# Mutating a minibinder against a Natronomonas tRNA deaminase

The target is tRNA(adenine(34)) deaminase from Natronomonas.

Target sequence: MPDFERFDHESHMAEAIDLAREAVDRGDRPFGSVLVVGDEVVMRESNRVLTEDDVRRHPELHLAYRALRELDAETRAEAVMYTSTEPCPMCSGGMRYAGFGRVVYSVGADEVVEFAGGEPATRASEILDCPVVGGVANEAGRAVHESFW

Starting minibinder: NRAASARIERRAERMADRLEEAYDSGEDFDIEDIIEDVLDEAEEEDDFDEDWAFELAFDFIDELAEFPFAEDELQEIYAELFRALLRRRERRAQ

Here is the predicted structure of the unmutated complex.
């Protein structure tokens, strides 16, 4: 059984936040994610929705897709998704289908409203059936949004 | 497998067509009922599996991207599709 509490959450989230910055530098929105197994990053994605003109290129959804193809169900259940911003409902649905063991985010959907406006999306914890933990490296995560919006 | 991929594509097109017809009618419709009906038809065709399910979801997302749905409506539709697929997988596992 993996001991998720012993994973280096801050380091993994810092990497996801760096990927969010890479997305912005490329011309995409400020989102990045890493998938971690056994405290090691096994997959990385940044948002490519705008530059690839493909709504499916949210990093969380794309990592769920890759994990379903590349990892067996037991390995996916031991994996942790670290993502710079709380997953939207589409991505939460896809990640639930992939069966990840935990989801960790930096910036919550309620905080995104402060930057982007609108109404907050359905929260990831209402869709996912695994533990969802927010607020990791929150100041660094928010900084990417502050510079983008 | 080309034959499996083509069947998946046609099912995604059918689901999108049904949602478009409901949307254009101006009448209230239940997204969950439409999704469940298309999935029932797919399961009768004896080729449902985990690879099929996610590929169907991906093709469906691609089909709807060009339609004039609001982004929050699309997010709800996509979340419900994944939820329906998960319920069916769980029932088969019992």
């Amino acid at each position: 059984m993996p001991d998720f509490e012993r994973f280096d959450h801050e380091s993994h989230m810092a990497e996801a936040i760096d990927l969010a910055r890479e997305a912005v530098d490329r011309g995409d929105r400020p989102f990045g994610s890493v998938l971690v197994v056994g405290d090691e990053v096994v997959m990385r994605e940044s948002n490519r929705v705008l530059t690839e003109d493909d709504v499916r290129r949210h990093p969380e959804l794309h990592l769920a897709y890759r994990a379903l193809r590349e990892l067996d169900a037991e390995t996916r259940a031991e994996a942790v998704m670290y993502t710079s911003t709380e997953p939207c409902p589409m991505c939460s649905g896809g990640m639930r289908y992939a069966g990840f063991g935990r989801v960790v985010y930096s910036v919550g959907a309620d905080e995104v409203v402060e930057f982007a406006g609108g109404e907050p999306a359905t929260r990831a914890s209402e869709i996912l059936d695994c533990p969802v933990v927010g607020g990791v490296a929150n100041e660094a995560g928010r900084a990417v949004h502050e510079s983008f919006w | 497998n080309r034959a499996a991929s083509a069947r998946i594509e046609r099912r995604a097109e059918r689901m999108a067509d049904r949602l478009e017809e409901a949307y254009d009618s101006g009448e209230d419709f239940d997204i969950e009922d439409i999704i469940e009906d298309v999935l029932d038809e797919a399961e009768e065709e004896d080729d449902f599996d985990e690879d099929w399910a996610f590929e169907l979801a991906f093709d469906f997302i691609d089909e709807l991207a060009e339609f004039p749905f609001a982004e929050d409506e699309l997010q709800e539709i996509y979340a419900e599709l994944f939820r329906a697929l998960l319920r069916r997988r769980e029932r088969r596992a019992q």

Every structure and outcome here is a model's prediction, not a laboratory measurement.

## Round 1: R89K

Should we expect R89K to improve the binder? No, expect no meaningful change. Like arginine, lysine lies against the target's Tyr97 and hydrogen-bonds to its backbone, though it also brings positive charge near the target's Arg76. The starting design remains our template, the best so far.

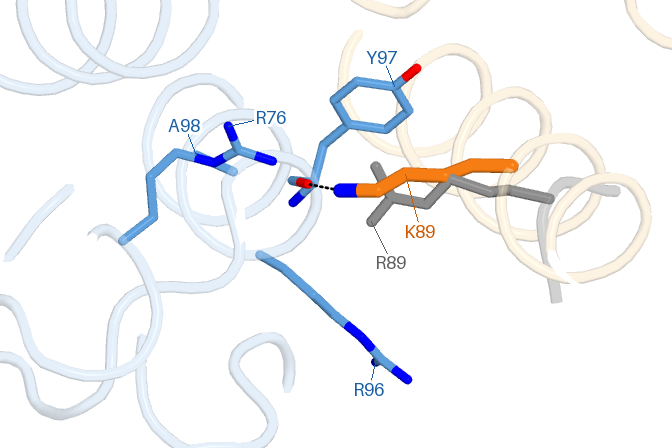
R89K, old side chain gray and new orange, with the target's Arg76, Arg96, Tyr97 and Ala98 in blue. Only one of the repeated predictions is pictured each time, with dashes for its possible hydrogen bonds; the discussion ignores those that don't recur across predictions.

## Round 2: L85K

Is L85K a predicted downgrade from the template? Yes, a large one. Leu85, in the binder's fourth helix, rests against the target's Tyr97, and with lysine the model cannot place the binder reliably. A charge probably suits this hydrophobic contact poorly.

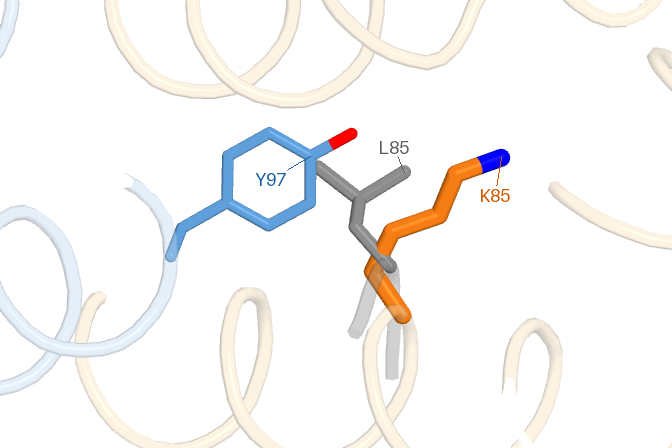
L85K beside the target's Tyr97.

## Round 3: E55A

Is E55A predicted to bind more strongly or weakly than the template? Neither, it is about on par. Alanine gives up the salt bridge from the binder's third helix to the target's Arg69, suggesting that the pairing adds little.

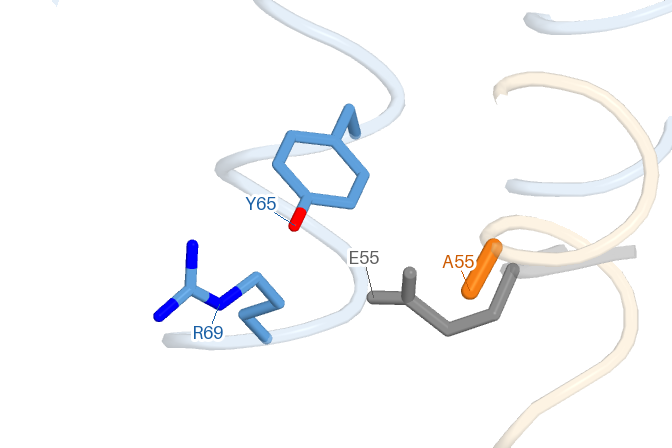
E55A with the target's Tyr65 and Arg69.

## Round 4: A53L and Y78K

If we introduce A53L and Y78K, should the binder improve? No, expect a decline. Binder residue 53 still only grazes the target's Tyr97, and residue 78 still meets its Met90. Lysine may be a poor neighbor for methionine, but other contacts shift too, and neither mutation can be singled out.

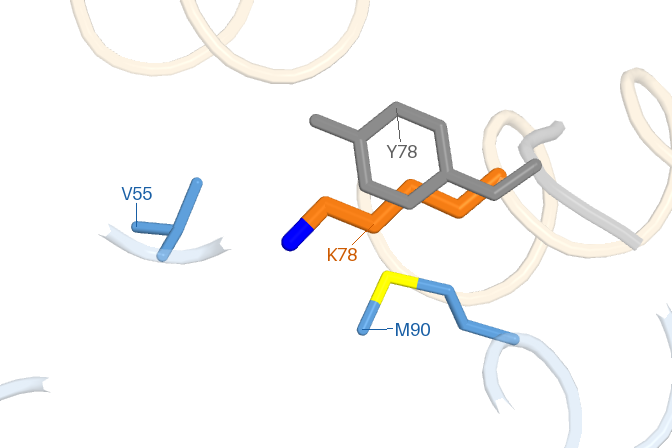
Y78K with the target's Val55 and Met90.

## Round 5: I31A

Does the model consider I31A a downgrade? No, an upgrade, and it becomes the template. Residue 31, in the binder's second helix, has no lasting target contact either way, so the effect is presumably indirect. The binder's Ile61 now reaches the target's Met90, and its Glu76 hydrogen-bonds to the target's Thr122.

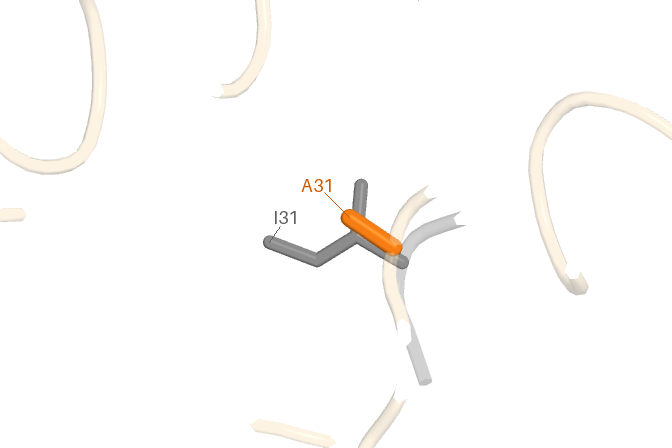
I31A, with no target residue near enough to draw.

## Round 6: A65I

Is A65I a stronger or weaker binder in the prediction? Weaker. Alanine brushes the target's Val55, whereas isoleucine brushes its Asp53. The binder's Ile61 and Asp62 lose the target's Met90 and Arg56, respectively. Despite gains elsewhere, the extra bulk may push the binder into a poorer position.

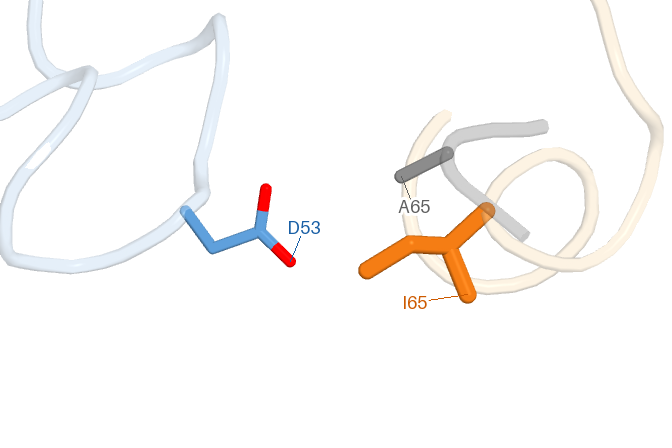
A65I near the target's Asp53, with the old binder overlaid on the new pose.

## Round 7: L85E

Should we expect L85E to help? No, expect a steep decline. With glutamate replacing the leucine beside the target's Tyr97, no dependable pose emerges. Both charges have now fared badly here, which points to a need for hydrophobic contact.

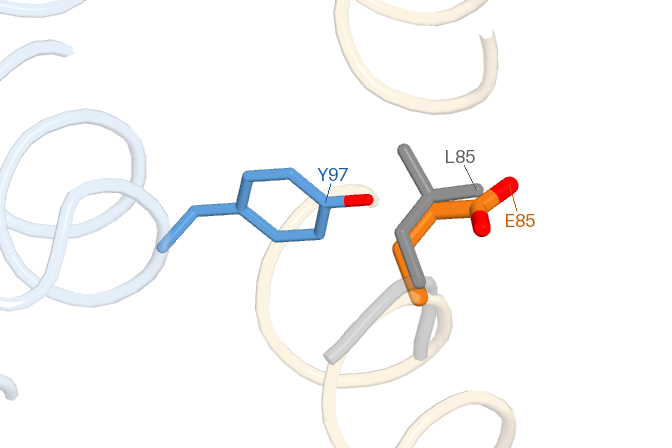
L85E beside the target's Tyr97.

## Round 8: F54M and L86R

Do F54M and L86R amount to a predicted downgrade? No, essentially a lateral move, so the template stays. Methionine keeps the target's Tyr65 and Leu68 but loses its Leu61, Gly94 and Tyr97. The binder's new Arg86 stays against Tyr97, forms a salt bridge with the target's Asp129, and hydrogen-bonds to the backbone of its Arg96 despite their like charges. Gains and losses may cancel.

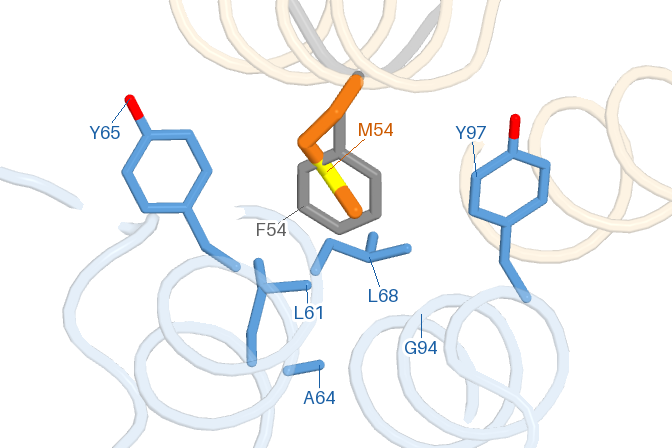
F54M among the target's Leu61, Ala64, Tyr65, Leu68, Gly94 and Tyr97.

## Round 9: F54G

Is F54G expected to bind more strongly or weakly? More weakly. The binder's Phe54 covers a largely hydrophobic patch formed by the target's Leu61, Tyr65, Leu68, Gly94 and Tyr97, while glycine only skims Tyr97. Emptying the patch likely hurts, and glycine may also loosen the helix.

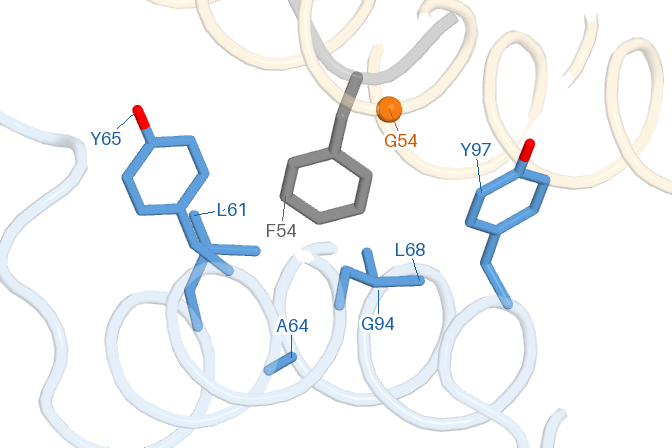
F54G among the target's Leu61, Ala64, Tyr65, Leu68, Gly94 and Tyr97.

## Round 10: E71Q and L85K

Would introducing E71Q and L85K improve the binder? No, expect a sharp decline, with no trustworthy pose. The binder's Glu71 only grazes the target's Arg29 in the template. L85K alone had a similar effect earlier, so losing leucine against the target's Tyr97 is the likely cause.

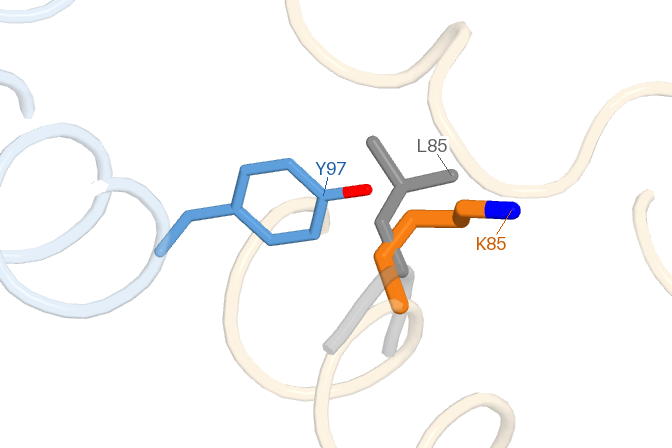
L85K beside the target's Tyr97.

## Round 11: D62E and R89V

Is the D62E and R89V variant a predicted step down? Yes, a downgrade. The binder's longer Glu62 adds a salt bridge to the target's Arg56, but its Val89 hardly reaches the target's Tyr97 and loses the backbone hydrogen bond. That loss may outweigh the gain, though this round cannot separate them.

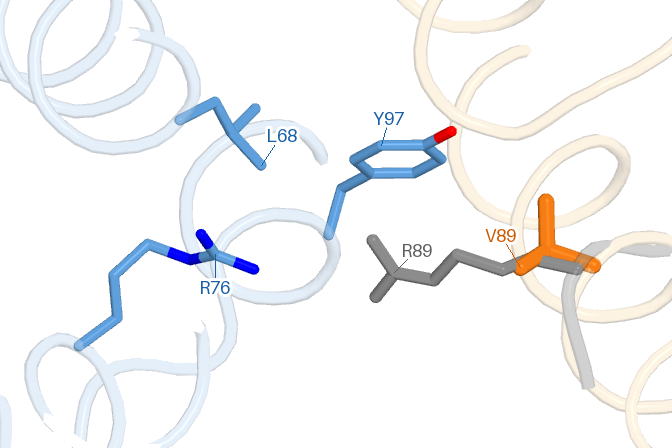
R89V with the target's Leu68, Arg76 and Tyr97.

## Round 12: Y78A

Does Y78A come out stronger or weaker in the model? Stronger, and we carry it forward. Alanine still touches the target's Met90. The binder's Ala65 now settles against the target's Val55, and its Glu71 forms a salt bridge with the target's Arg29. Removing the ring may let the surfaces fit more closely.

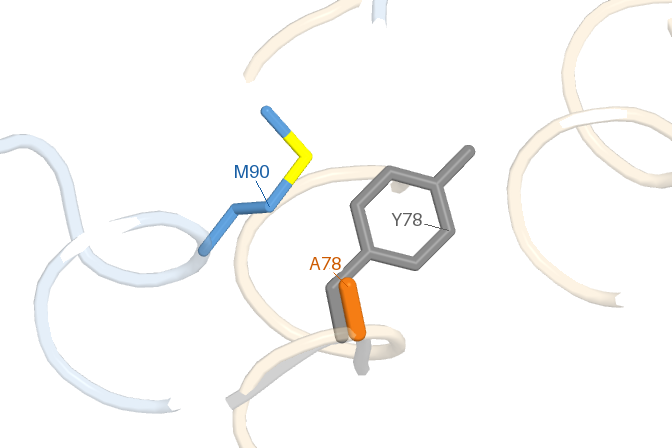
Y78A beside the target's Met90.

## Round 13: D62E

Should we expect D62E alone to improve things? No, expect little change, and the template stands. Glutamate adds a salt bridge to the target's Arg56 and escapes the like charge of its Asp54, without evident benefit. This shifts suspicion for round 11 toward R89V.

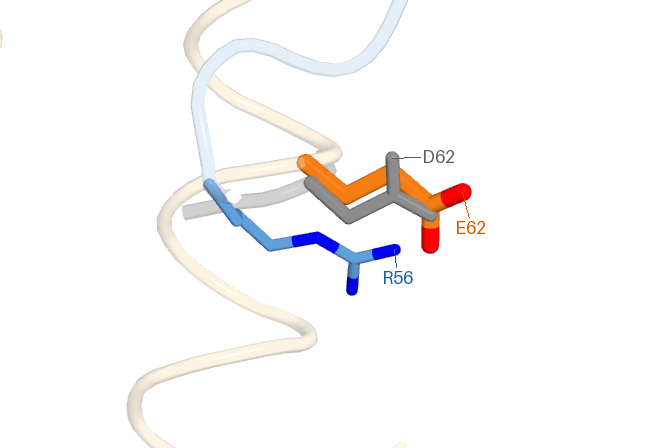
D62E beside the target's Arg56.

## Round 14: W52F and F58L

Are W52F and F58L together a predicted downgrade? No, an upgrade, and both join the template. Binder residue 52 makes no persistent target contact before or after. Like phenylalanine, Leu58 nestles against the target's Arg56, Leu61 and Tyr65, keeping a backbone hydrogen bond to Arg56. The contacts don't explain the gain or show which mutation provides it.

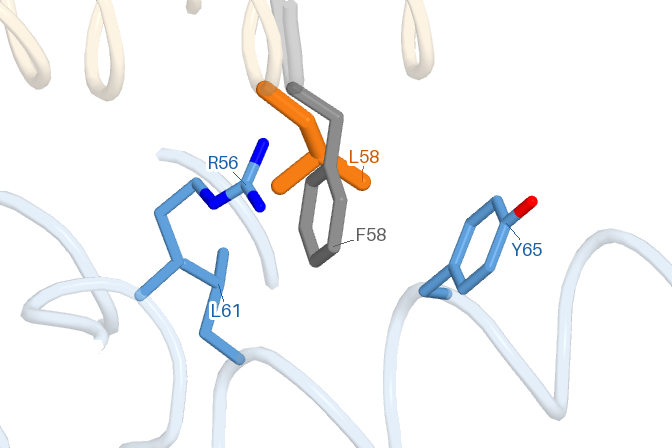
F58L with the target's Arg56, Leu61 and Tyr65.

## Round 15: E76S

Is E76S predicted to be stronger or weaker? Neither, so the template stays. The shorter serine loses contact with the target's Pro89 and the hydrogen bond to its Thr122. Both seem dispensable.

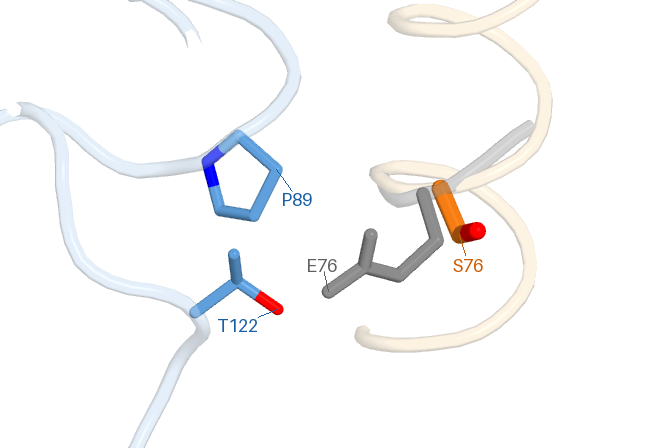
E76S with the target's Pro89 and Thr122.

## Round 16: A4R and L86I

If we introduce A4R and L86I, should the binder improve? Yes, improvement is expected, and we keep both. Residue 4, in the binder's first helix, has no stable target contact either way, while Ile86 retains leucine's contacts with the target's Arg96 and Tyr97. The binder's Glu50 and Phe82 now also meet Tyr97. A snugger fit there is plausible, but neither mutation can claim the credit alone.

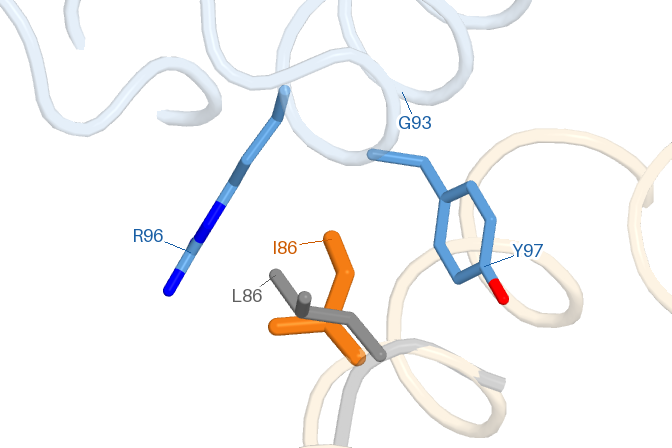
L86I with the target's Gly93, Arg96 and Tyr97.

## Round 17: R89V

Is R89V by itself a predicted downgrade? Yes, it is. Valine touches the target's Tyr97 but cannot hydrogen-bond to its backbone, and the binder's Phe54 slips from the target's Leu61 and Gly94. Since lysine was tolerated, this position probably needs a long hydrogen-bond donor.

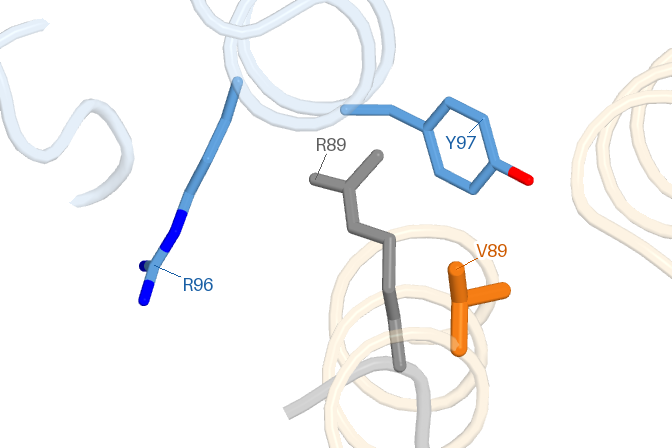
R89V with the target's Arg96 and Tyr97.

## Round 18: R83I

Is R83I expected to bind more strongly or weakly? Neither, it is about level, and we leave it out. Isoleucine leans against the target's Arg96 where arginine had no consistent contact, but this apparently adds little.

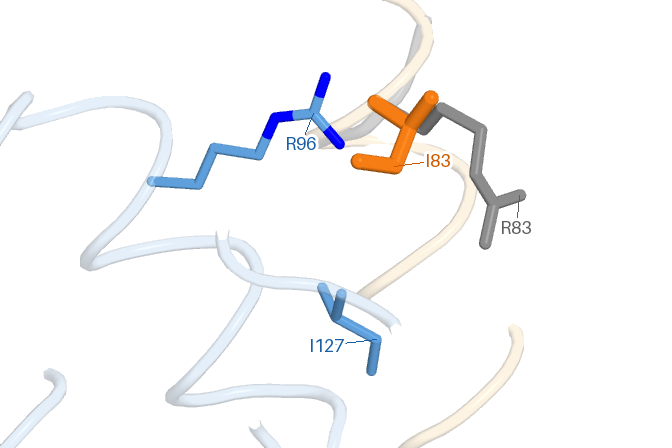
R83I with the target's Arg96 and Ile127.

## The final design

The best design is the round 16 template, carrying A4R, I31A, W52F, F58L, Y78A and L86I. It is predicted to be far better than the start, with a confidently modelled interface.

Final sequence: NRARSARIERRAERMADRLEEAYDSGEDFDAEDIIEDVLDEAEEEDDFDEDFAFELALDFIDELAEFPFAEDELQEIAAELFRALIRRRERRAQ

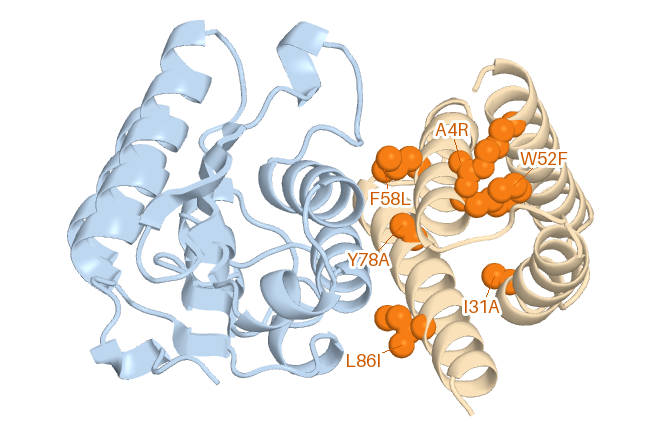
The final complex, target pale blue and binder pale orange, with side chains changed from the start as orange spheres.

## What this target wants

The predictions favor hydrophobic side chains from the binder's third and fourth helices over the target's Leu61, Tyr65, Leu68 and Tyr97. Binder position 85 is the most sensitive tested: keep leucine and avoid charge. Position 54 needs hydrophobic bulk, so avoid glycine. Leu58, Ile86 and the untested Phe82 complete this surface, and position 89 favors arginine or lysine reaching the backbone of the target's Tyr97.

Near the target's Val55 and Met90, the model prefers small residues, with alanine beating isoleucine at binder position 65 and tyrosine at 78. The side-chain salt bridges and hydrogen bonds tested at binder positions 55, 62 and 76 matter little. Away from the interface, alanine is favored over isoleucine at binder position 31, so positions that don't touch the target deserve attention too.